User: The target is S-adenosylmethionine tRNA ribosyltransferase from Actinomycetes, and the binder is a nanobody, numbered sequentially along its chain.

Target: MTSALAAELRRIAGTGGAHAEEARIALHDGPVGQRLEAAIRALAGHRGPGSSTCPSDAARAVGGQDWRDLMDDARDVARRLASSGEVEITQRGKPVDPQADWRGPIRIRALDR

Starting nanobody: EVQLLESGGGEVQPGGSLRLSCAASGFTFSSSGMHWYRQAPGKQREWVSTIGARGRTSYASSVKGRFTISRDNAKNTLYLQMSSLRAEDTAVYYCAKLNTSYPRDSDNNYWGQGTLVTVKP

Backbone model:
């Protein structure tokens, strides 16, 4: 599996920084939910609060050819992280309720600091 | 058992300020994200703000710049400082601990009884 998302995670893993361990977890065999959570944390954290990721970035990094089968799981993981207060979910650039039924595409943004 | 007890509501003039408190028990408060929601009469409950365990915050666009969420982990207490209050802020305000389970196998959202904030016209 050699997606652009997997390549980004390999670069993050190579930094030795705050998100390197999360990037490694996302890239290696393990429970899908753990891998998806780690992918979201690593991508959102590394890109910073001035940027964002999305559930499909994590699903593609973890699921390869079967990434669409992981989209519901990826959205559930995003909800869990927002409910824990670790990320912010946005639509059209505006923060939205972590518990709402988000209709359509969402972005996942690391909170500042 | 999880318990959340809000206080600090009352009547205030437009432009005024209030501070809401939420006393939490029955879980490890310092490890938990916490949230404020509100519900105006006849309307759906509306998310207001979130604070994570490490103090990171997020706000609905309608309150950003006017409301400040905070926490005191030593006192197991969540706060909402409201300023520049407007008539549209009139609502019952709820403290919440939201379900963080994955995979989702139960609906473990916990809510307080609420505290009423009335901003007079």
């Amino acid at each position: 599996m050699t997606s652009a998302l997997a390549a980004e995670l390999r670069r993050i893993a190579g930094t030795g920084g705050a998100h390197a361990e999360e990037a490694r977890i996302a890239l290696h065999d393990g429970p899908v939910g753990q891998r998806l959570e780690a992918a979201i944390r690593a991508l959102a954290g590394h890109r910073g609060p001035g940027s964002s990721t999305c559930p499909s970035d994590a699903a593609r990094a973890v699921g390869g050819q079967d990434w669409r089968d992981l989209m519901d799981d990826a959205r559930d993981v995003a909800r869990r992280l927002a409910s824990s207060g670790e990320v912010e979910i946005t639509q059209r650039g505006k923060p939205v309720d972590p518990q709402a039924d988000w209709r359509g595409p969402i972005r996942i943004r690391a909170l500042d600091r | 058992e999880v318990q959340l007890l809000e206080s600090g509501g009352g009547e205030v003039q437009p432009g005024g300020s209030l501070r809401l408190s939420c006393a939490a028990s029955g879980f490890t408060f310092s490890s938990s994200g916490m949230h404020w929601y509100r519900q105006a009469p006849g309307k759906q409950r509306e998310w207001v703000s979130t604070i994570g365990a490490r103090g990171r915050t997020s706000y609905a666009s309608s309150v950003k710049g006017r409301f400040t969420i905070s926490r005191d982990n030593a006192k197991n207490t969540l706060y909402l400082q409201m300023s520049s209050l407007r008539a549209e802020d009139t609502a019952v305000y709820y403290c919440a601990k939201l379900n963080t389970s994955y995979p989702r196998d139960s609906d473990n959202n916990y809510w307080g009884q609420g505290t009423l904030v009335t901003v007079k016209p």

Where do they meet?

Reply: The site spans the target's helix around Asp76 to Ser84, strand residue Glu88, and loops around Pro95 to Gln99 and Leu111 to Arg113. All structures and effects here are computed rather than measured, with each effect resting on a prediction model's score for the interface.

User: What do the nanobody mutations Arg56Leu and Tyr102Arg do?

Reply: Their predicted effect is strongly negative. In the parent sequence, CDR2's Arg56 lies against target Leu111 and hydrogen-bonds to the Arg113 backbone, while CDR3's Tyr102 rests on the helix and bonds to target Asp73. The variant cannot be placed reliably, and the blame cannot be divided.

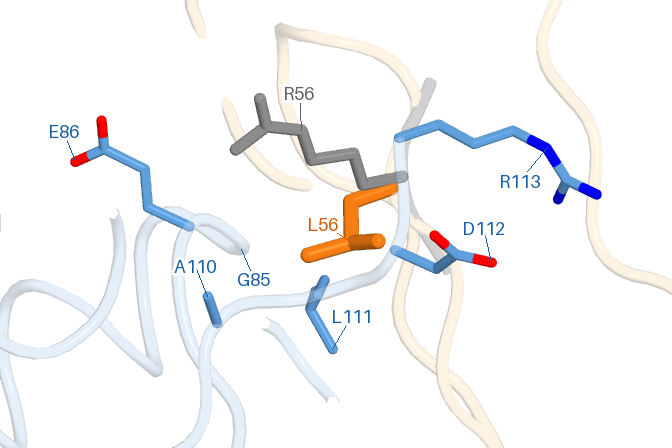
Arg56Leu is overlaid on the parent pose, with the old side chain gray, the new one orange, and target residues including Leu111 and Arg113 blue. Dashes in these pictures mark polar contacts in a single prediction; some don't hold up in repeat predictions, and the text doesn't count them.

User: What about Leu98Gln with Tyr102Gln?

Reply: This CDR3 pair is far inferior by the score, with no dependable pose. Leu98 originally nestles against target Ser83, Pro98 and Gln99. Polar glutamines may substitute poorly for that leucine or the aromatic Tyr102.

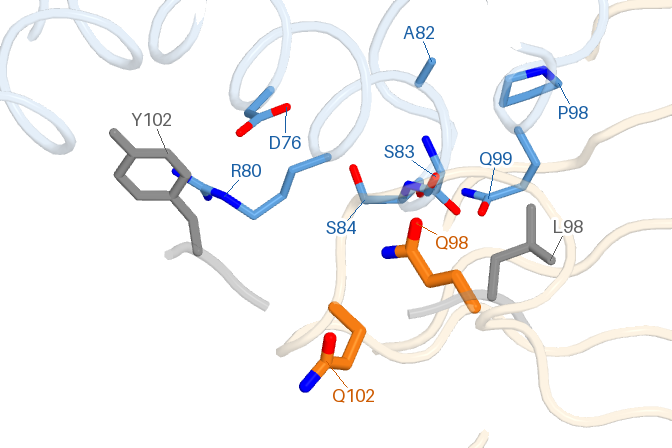
Leu98Gln and Tyr102Gln are overlaid on the parent pose near target Asp76, Ser83 and Pro98.

User: And Gly33His in CDR1 with Ala53Leu in CDR2?

Reply: They are computed to be very unfavorable. Both small parent residues graze target Ser84, so larger ones may not fit, though no trustworthy pose confirms this.

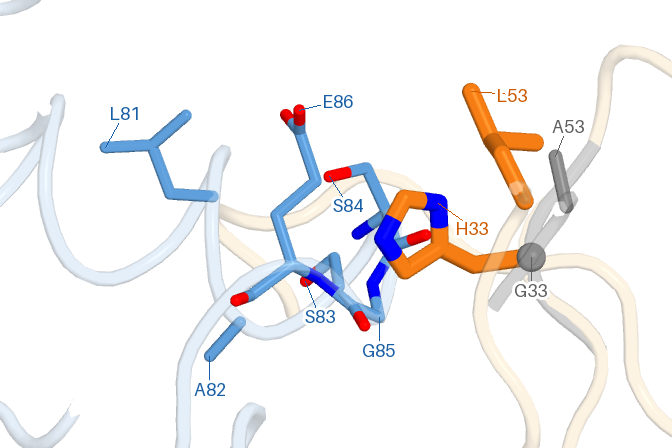
Gly33His and Ala53Leu are superimposed on the parent pose beside target Ser83 and Ser84.

User: How do Gly33Tyr and Tyr102Leu fare?

Reply: The predicted effect is sharply negative, and the placement is uncertain. A ring at binder position 33 could crowd target Ser83 and Ser84, while leucine cannot keep Tyr102's hydrogen bond.

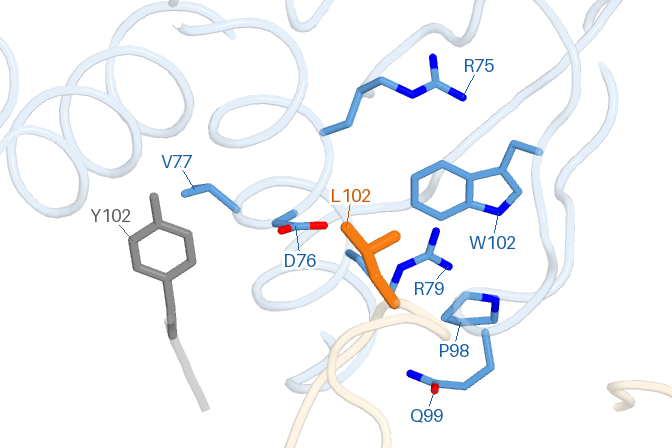
Tyr102Leu is overlaid on the parent pose near target Asp76 and Arg79.

User: What happens with Tyr59Asn and Ser101Asp?

Reply: The variant is superior by the score and becomes the parent sequence. CDR2 position 59 still just brushes target Pro95, and CDR3 position 101 loses a faint contact with target Arg80. The benefit may be indirect: binder Arg104 now rests on target Arg79, and binder Asn109 hydrogen-bonds to target Gln99.

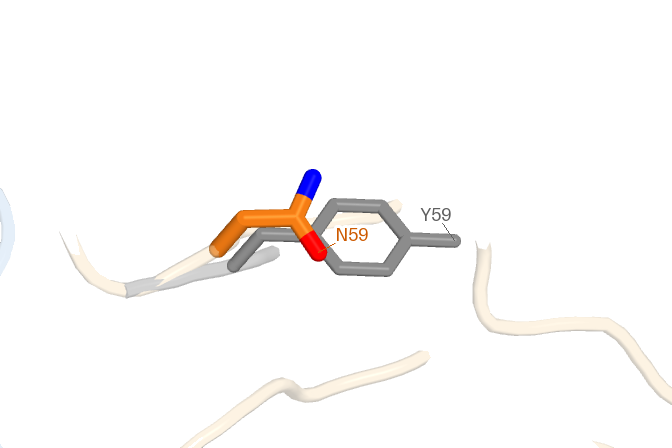
Tyr59Asn appears with no target residue near enough to draw.

User: What about Thr50Ser with Arg56Leu?

Reply: This CDR2 pair is computed to be highly unfavorable. The nanobody sits differently: position 50 trades light contact with target Gly85, Pro98 and Leu111 for Pro31, and position 56 leaves target Leu111 to Arg113 for Asp69 and Leu70. Arg56Leu is a recurring suspect, though not isolated.

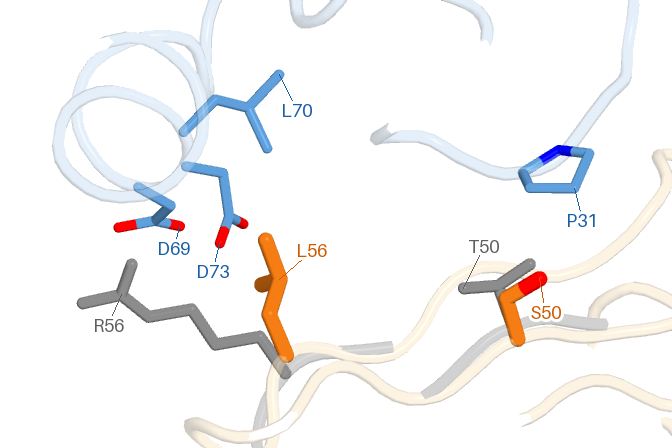
Thr50Ser and Arg56Leu appear near target Pro31, Asp69 and Leu70, with the parent overlaid on the new pose.

User: And a round with Leu98Ser and Asn109Thr?

Reply: By the score it is far inferior, and no reliable pose emerges. The shorter CDR3 side chains may forfeit Leu98's nonpolar packing and Asn109's hydrogen bond to target Gln99.

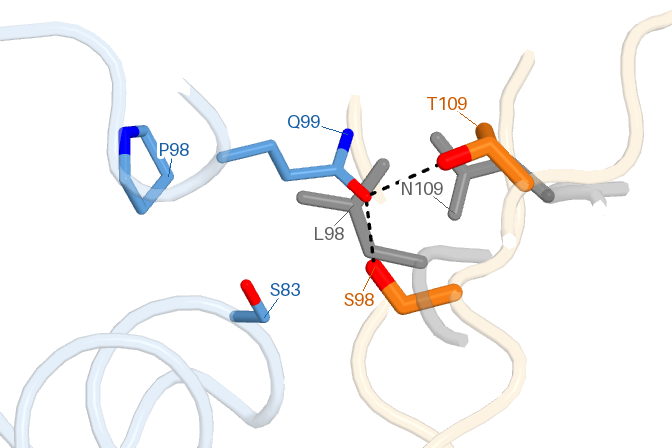
Leu98Ser and Asn109Thr are shown with target Ser83, Pro98 and Gln99.

User: What do Asp105Ser and Asp107Lys do?

Reply: The predicted effect is positive, and both join the parent sequence. Neither CDR3 position holds a steady target contact before or after, so direct contacts do not explain it. Binder Arg104 does lose its contact with target Arg79, possibly easing repulsion between positive charges.

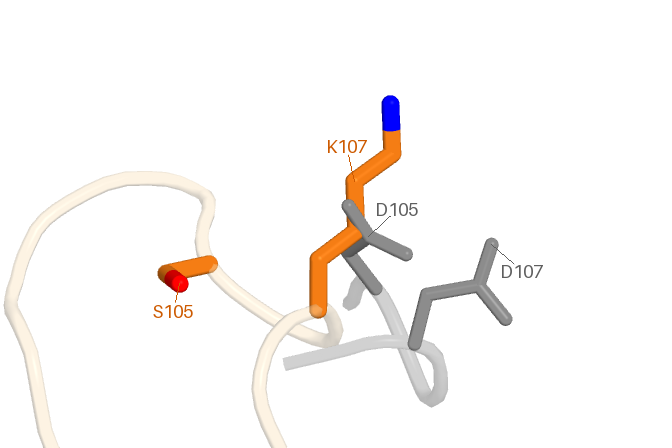
Asp105Ser and Asp107Lys appear with the parent overlaid on the new pose and no target residue in range.

User: How about Leu98Lys with Asp101Ser?

Reply: They are computed to be strongly unfavorable. Lys98 keeps target Ser83 but loses Pro98 and Gln99, binder position 101 stops grazing target Arg80, and binder Thr100 comes off the helix. A charge may be poorly accommodated where leucine sits.

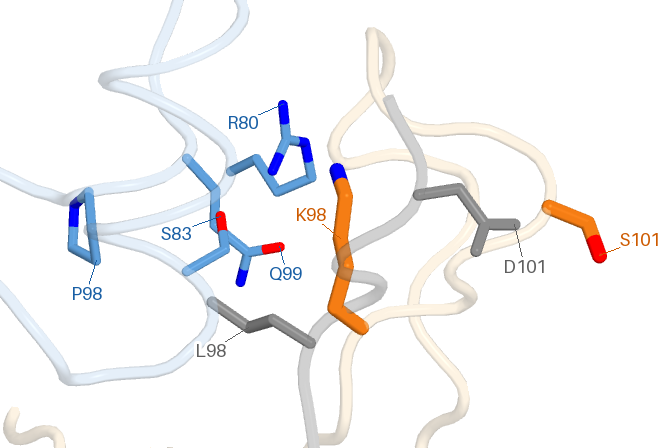
Leu98Lys and Asp101Ser are shown with target Arg80, Ser83, Pro98 and Gln99.

User: And Tyr102Arg with Arg104Lys?

Reply: The predicted effect is about neutral, so the parent sequence stays. Position 102 gives up its hydrogen bond to target Asp73 and its packing against Asp76 and Arg80, while position 104 still skims target Asp76. The tyrosine thus seems dispensable in this background.

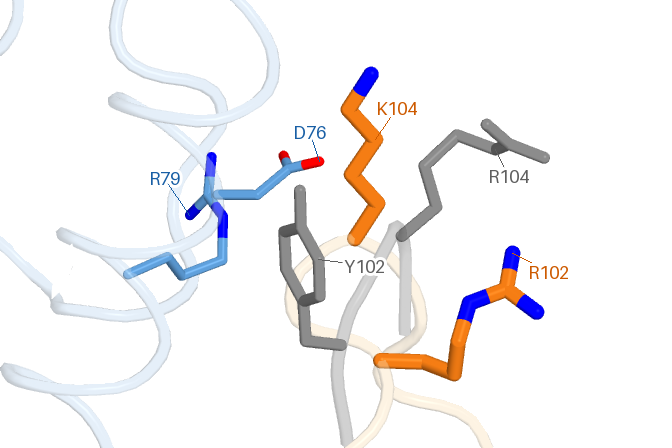
Tyr102Arg and Arg104Lys appear near target Asp76 and Arg79, with the parent overlaid on the new pose.

User: What comes of Gly52Gln and Arg54His?

Reply: This CDR2 variant is far inferior by the score and has no credible pose. Gly52 lies lightly against target Gly85 and Asp112, and Arg54 leans on that aspartate. Added bulk or lost positive charge could be responsible.

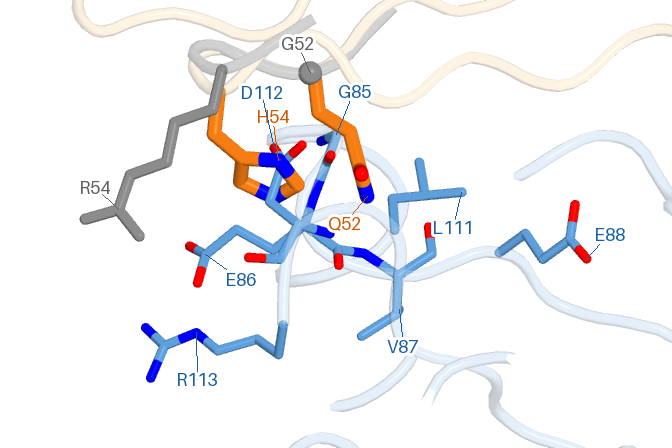
Gly52Gln and Arg54His are overlaid on the parent pose near target Gly85 and Asp112.

User: What about Gly33Ile and Thr100Glu?

Reply: The predicted effect is heavily negative, with the pose unresolved. Binder Gly33 makes a backbone-to-backbone hydrogen bond with target Ser84, and CDR3's Thr100 sits against target Arg80, Ser83 and Ser84. Crowding at position 33 would fit histidine, tyrosine and isoleucine alike, though each comes with another mutation.

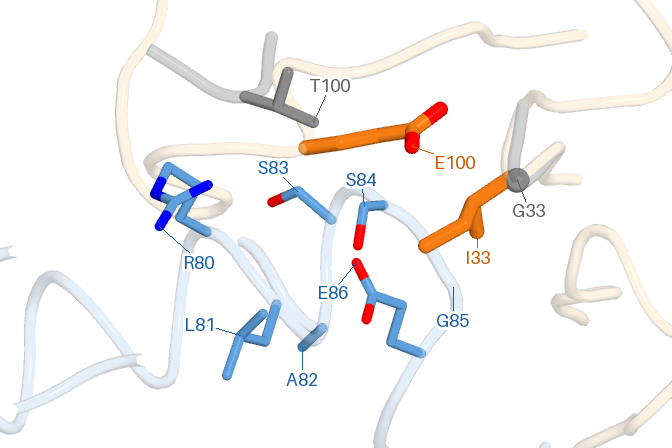
Gly33Ile and Thr100Glu are superimposed on the parent pose beside target Arg80, Ser83 and Ser84.

User: How do Leu98Pro and Tyr102Gly compare?

Reply: They are roughly level by the score and are not kept. The pose shifts, Pro98 only brushes target Ser83 and Gln99, and Gly102 has no stable contact. New contacts from binder His35 and Tyr37 to target Gln99 may compensate. Proline is also nonpolar, unlike glutamine, serine or lysine at position 98.

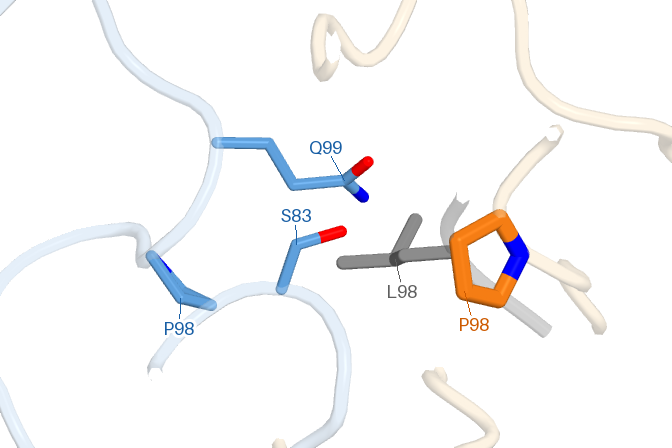
Leu98Pro is shown with target Ser83, Pro98 and Gln99.

User: And Gly52Lys with Tyr102Gln?

Reply: The pair is computed to be very unfavorable. Lys52 reaches target Gly85 and Glu86 and forms a salt bridge with Asp112, while Gln102 loses the tyrosine's helix contacts. Since that loss is tolerated in other rounds, the enlarged position 52 is suspect, but the contacts do not explain the drop.

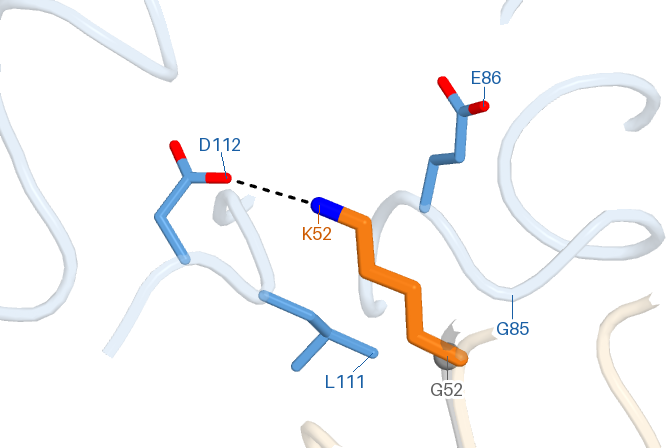
Gly52Lys is shown with target Gly85, Glu86, Leu111 and Asp112.

User: What do Arg56Gly and Asn109Met do?

Reply: They are computed to be favorable and enter the parent sequence. Gly56 only skims target Leu111 and Asp112, where arginine packs, and Met109 replaces a hydrogen bond to target Gln99 with packing. Binder Leu98 trades target Pro98 and Gln99 for Ser84, and binder Ser106 gains a hydrogen bond to target Asp76. CDR3 may be better seated, though neither mutation alone can be credited.

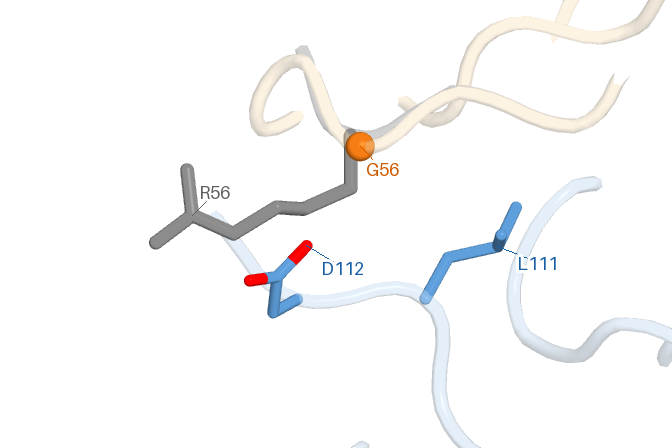
Arg56Gly is shown beside target Leu111 and Asp112.

User: How about Arg54Thr with Ser106Glu?

Reply: The predicted effect is essentially neutral, leaving the parent sequence unchanged. Position 54 grazes target Arg113 either way. Glu106 keeps a backbone hydrogen bond to target Gln99 but loses serine's bond to target Asp76, instead pressing against that like-charged residue. Extra packing may offset the repulsion.

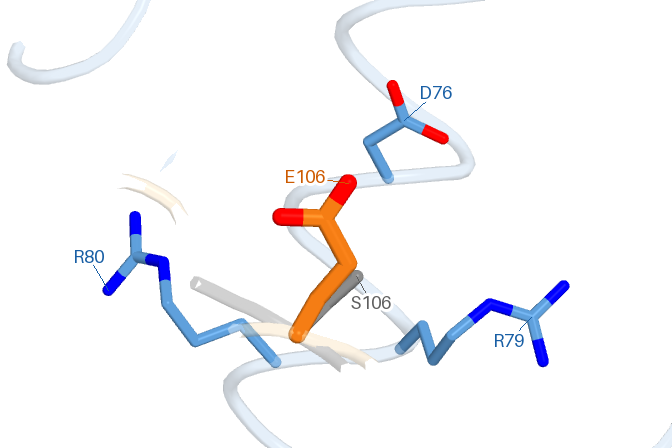
Ser106Glu is shown with target Asp76, Arg79 and Arg80.

User: Which design ranks highest overall?

Reply: The one carrying Arg56Gly, Tyr59Asn, Ser101Asp, Asp105Ser, Asp107Lys and Asn109Met. It is far superior to the start by the score, and its interface is confidently predicted.

Its sequence: EVQLLESGGGEVQPGGSLRLSCAASGFTFSSSGMHWYRQAPGKQREWVSTIGARGGTSNASSVKGRFTISRDNAKNTLYLQMSSLRAEDTAVYYCAKLNTDYPRSSKNMYWGQGTLVTVKP

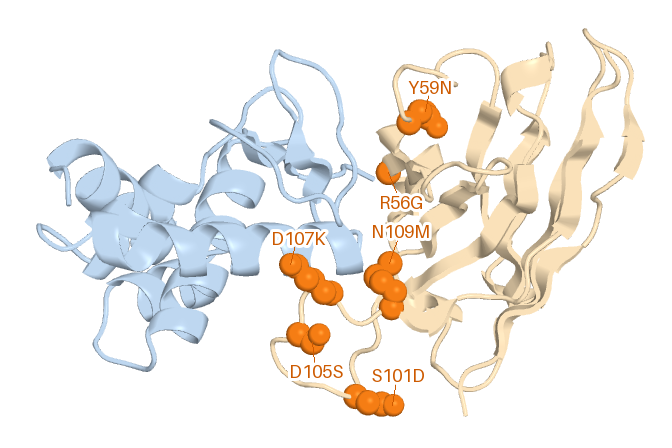
The whole complex shows the target in pale blue and the nanobody in pale orange, with side chains that differ from the start as orange spheres.

User: What does this target want from a binder?

Reply: The predictions favor a design with aromatic framework residues on the target's loop: Trp47 over Pro95 to Pro98, and Tyr37 hydrogen-bonded to Asp97. Polar binder residues His35 and Ser58 bond to the target's Ser83 backbone and Glu88, respectively. These binder positions are never varied, so their importance is inferred from contacts.

Beside target Ser83 and Ser84, the predictions favor glycine at binder position 33 and a nonpolar residue at 98. In the top design's CDR3, Ser106 bonds to target Asp76, Met109 rests on target Gln99, and Lys107 forms a salt bridge with the target's Asp101 despite lying near its Arg79.

The predictions disfavor variants with bulk at binder positions 33 or 52, polar or charged residues at 98, or leucine at 56, where glycine is accepted. Each of these warnings rests on paired mutations.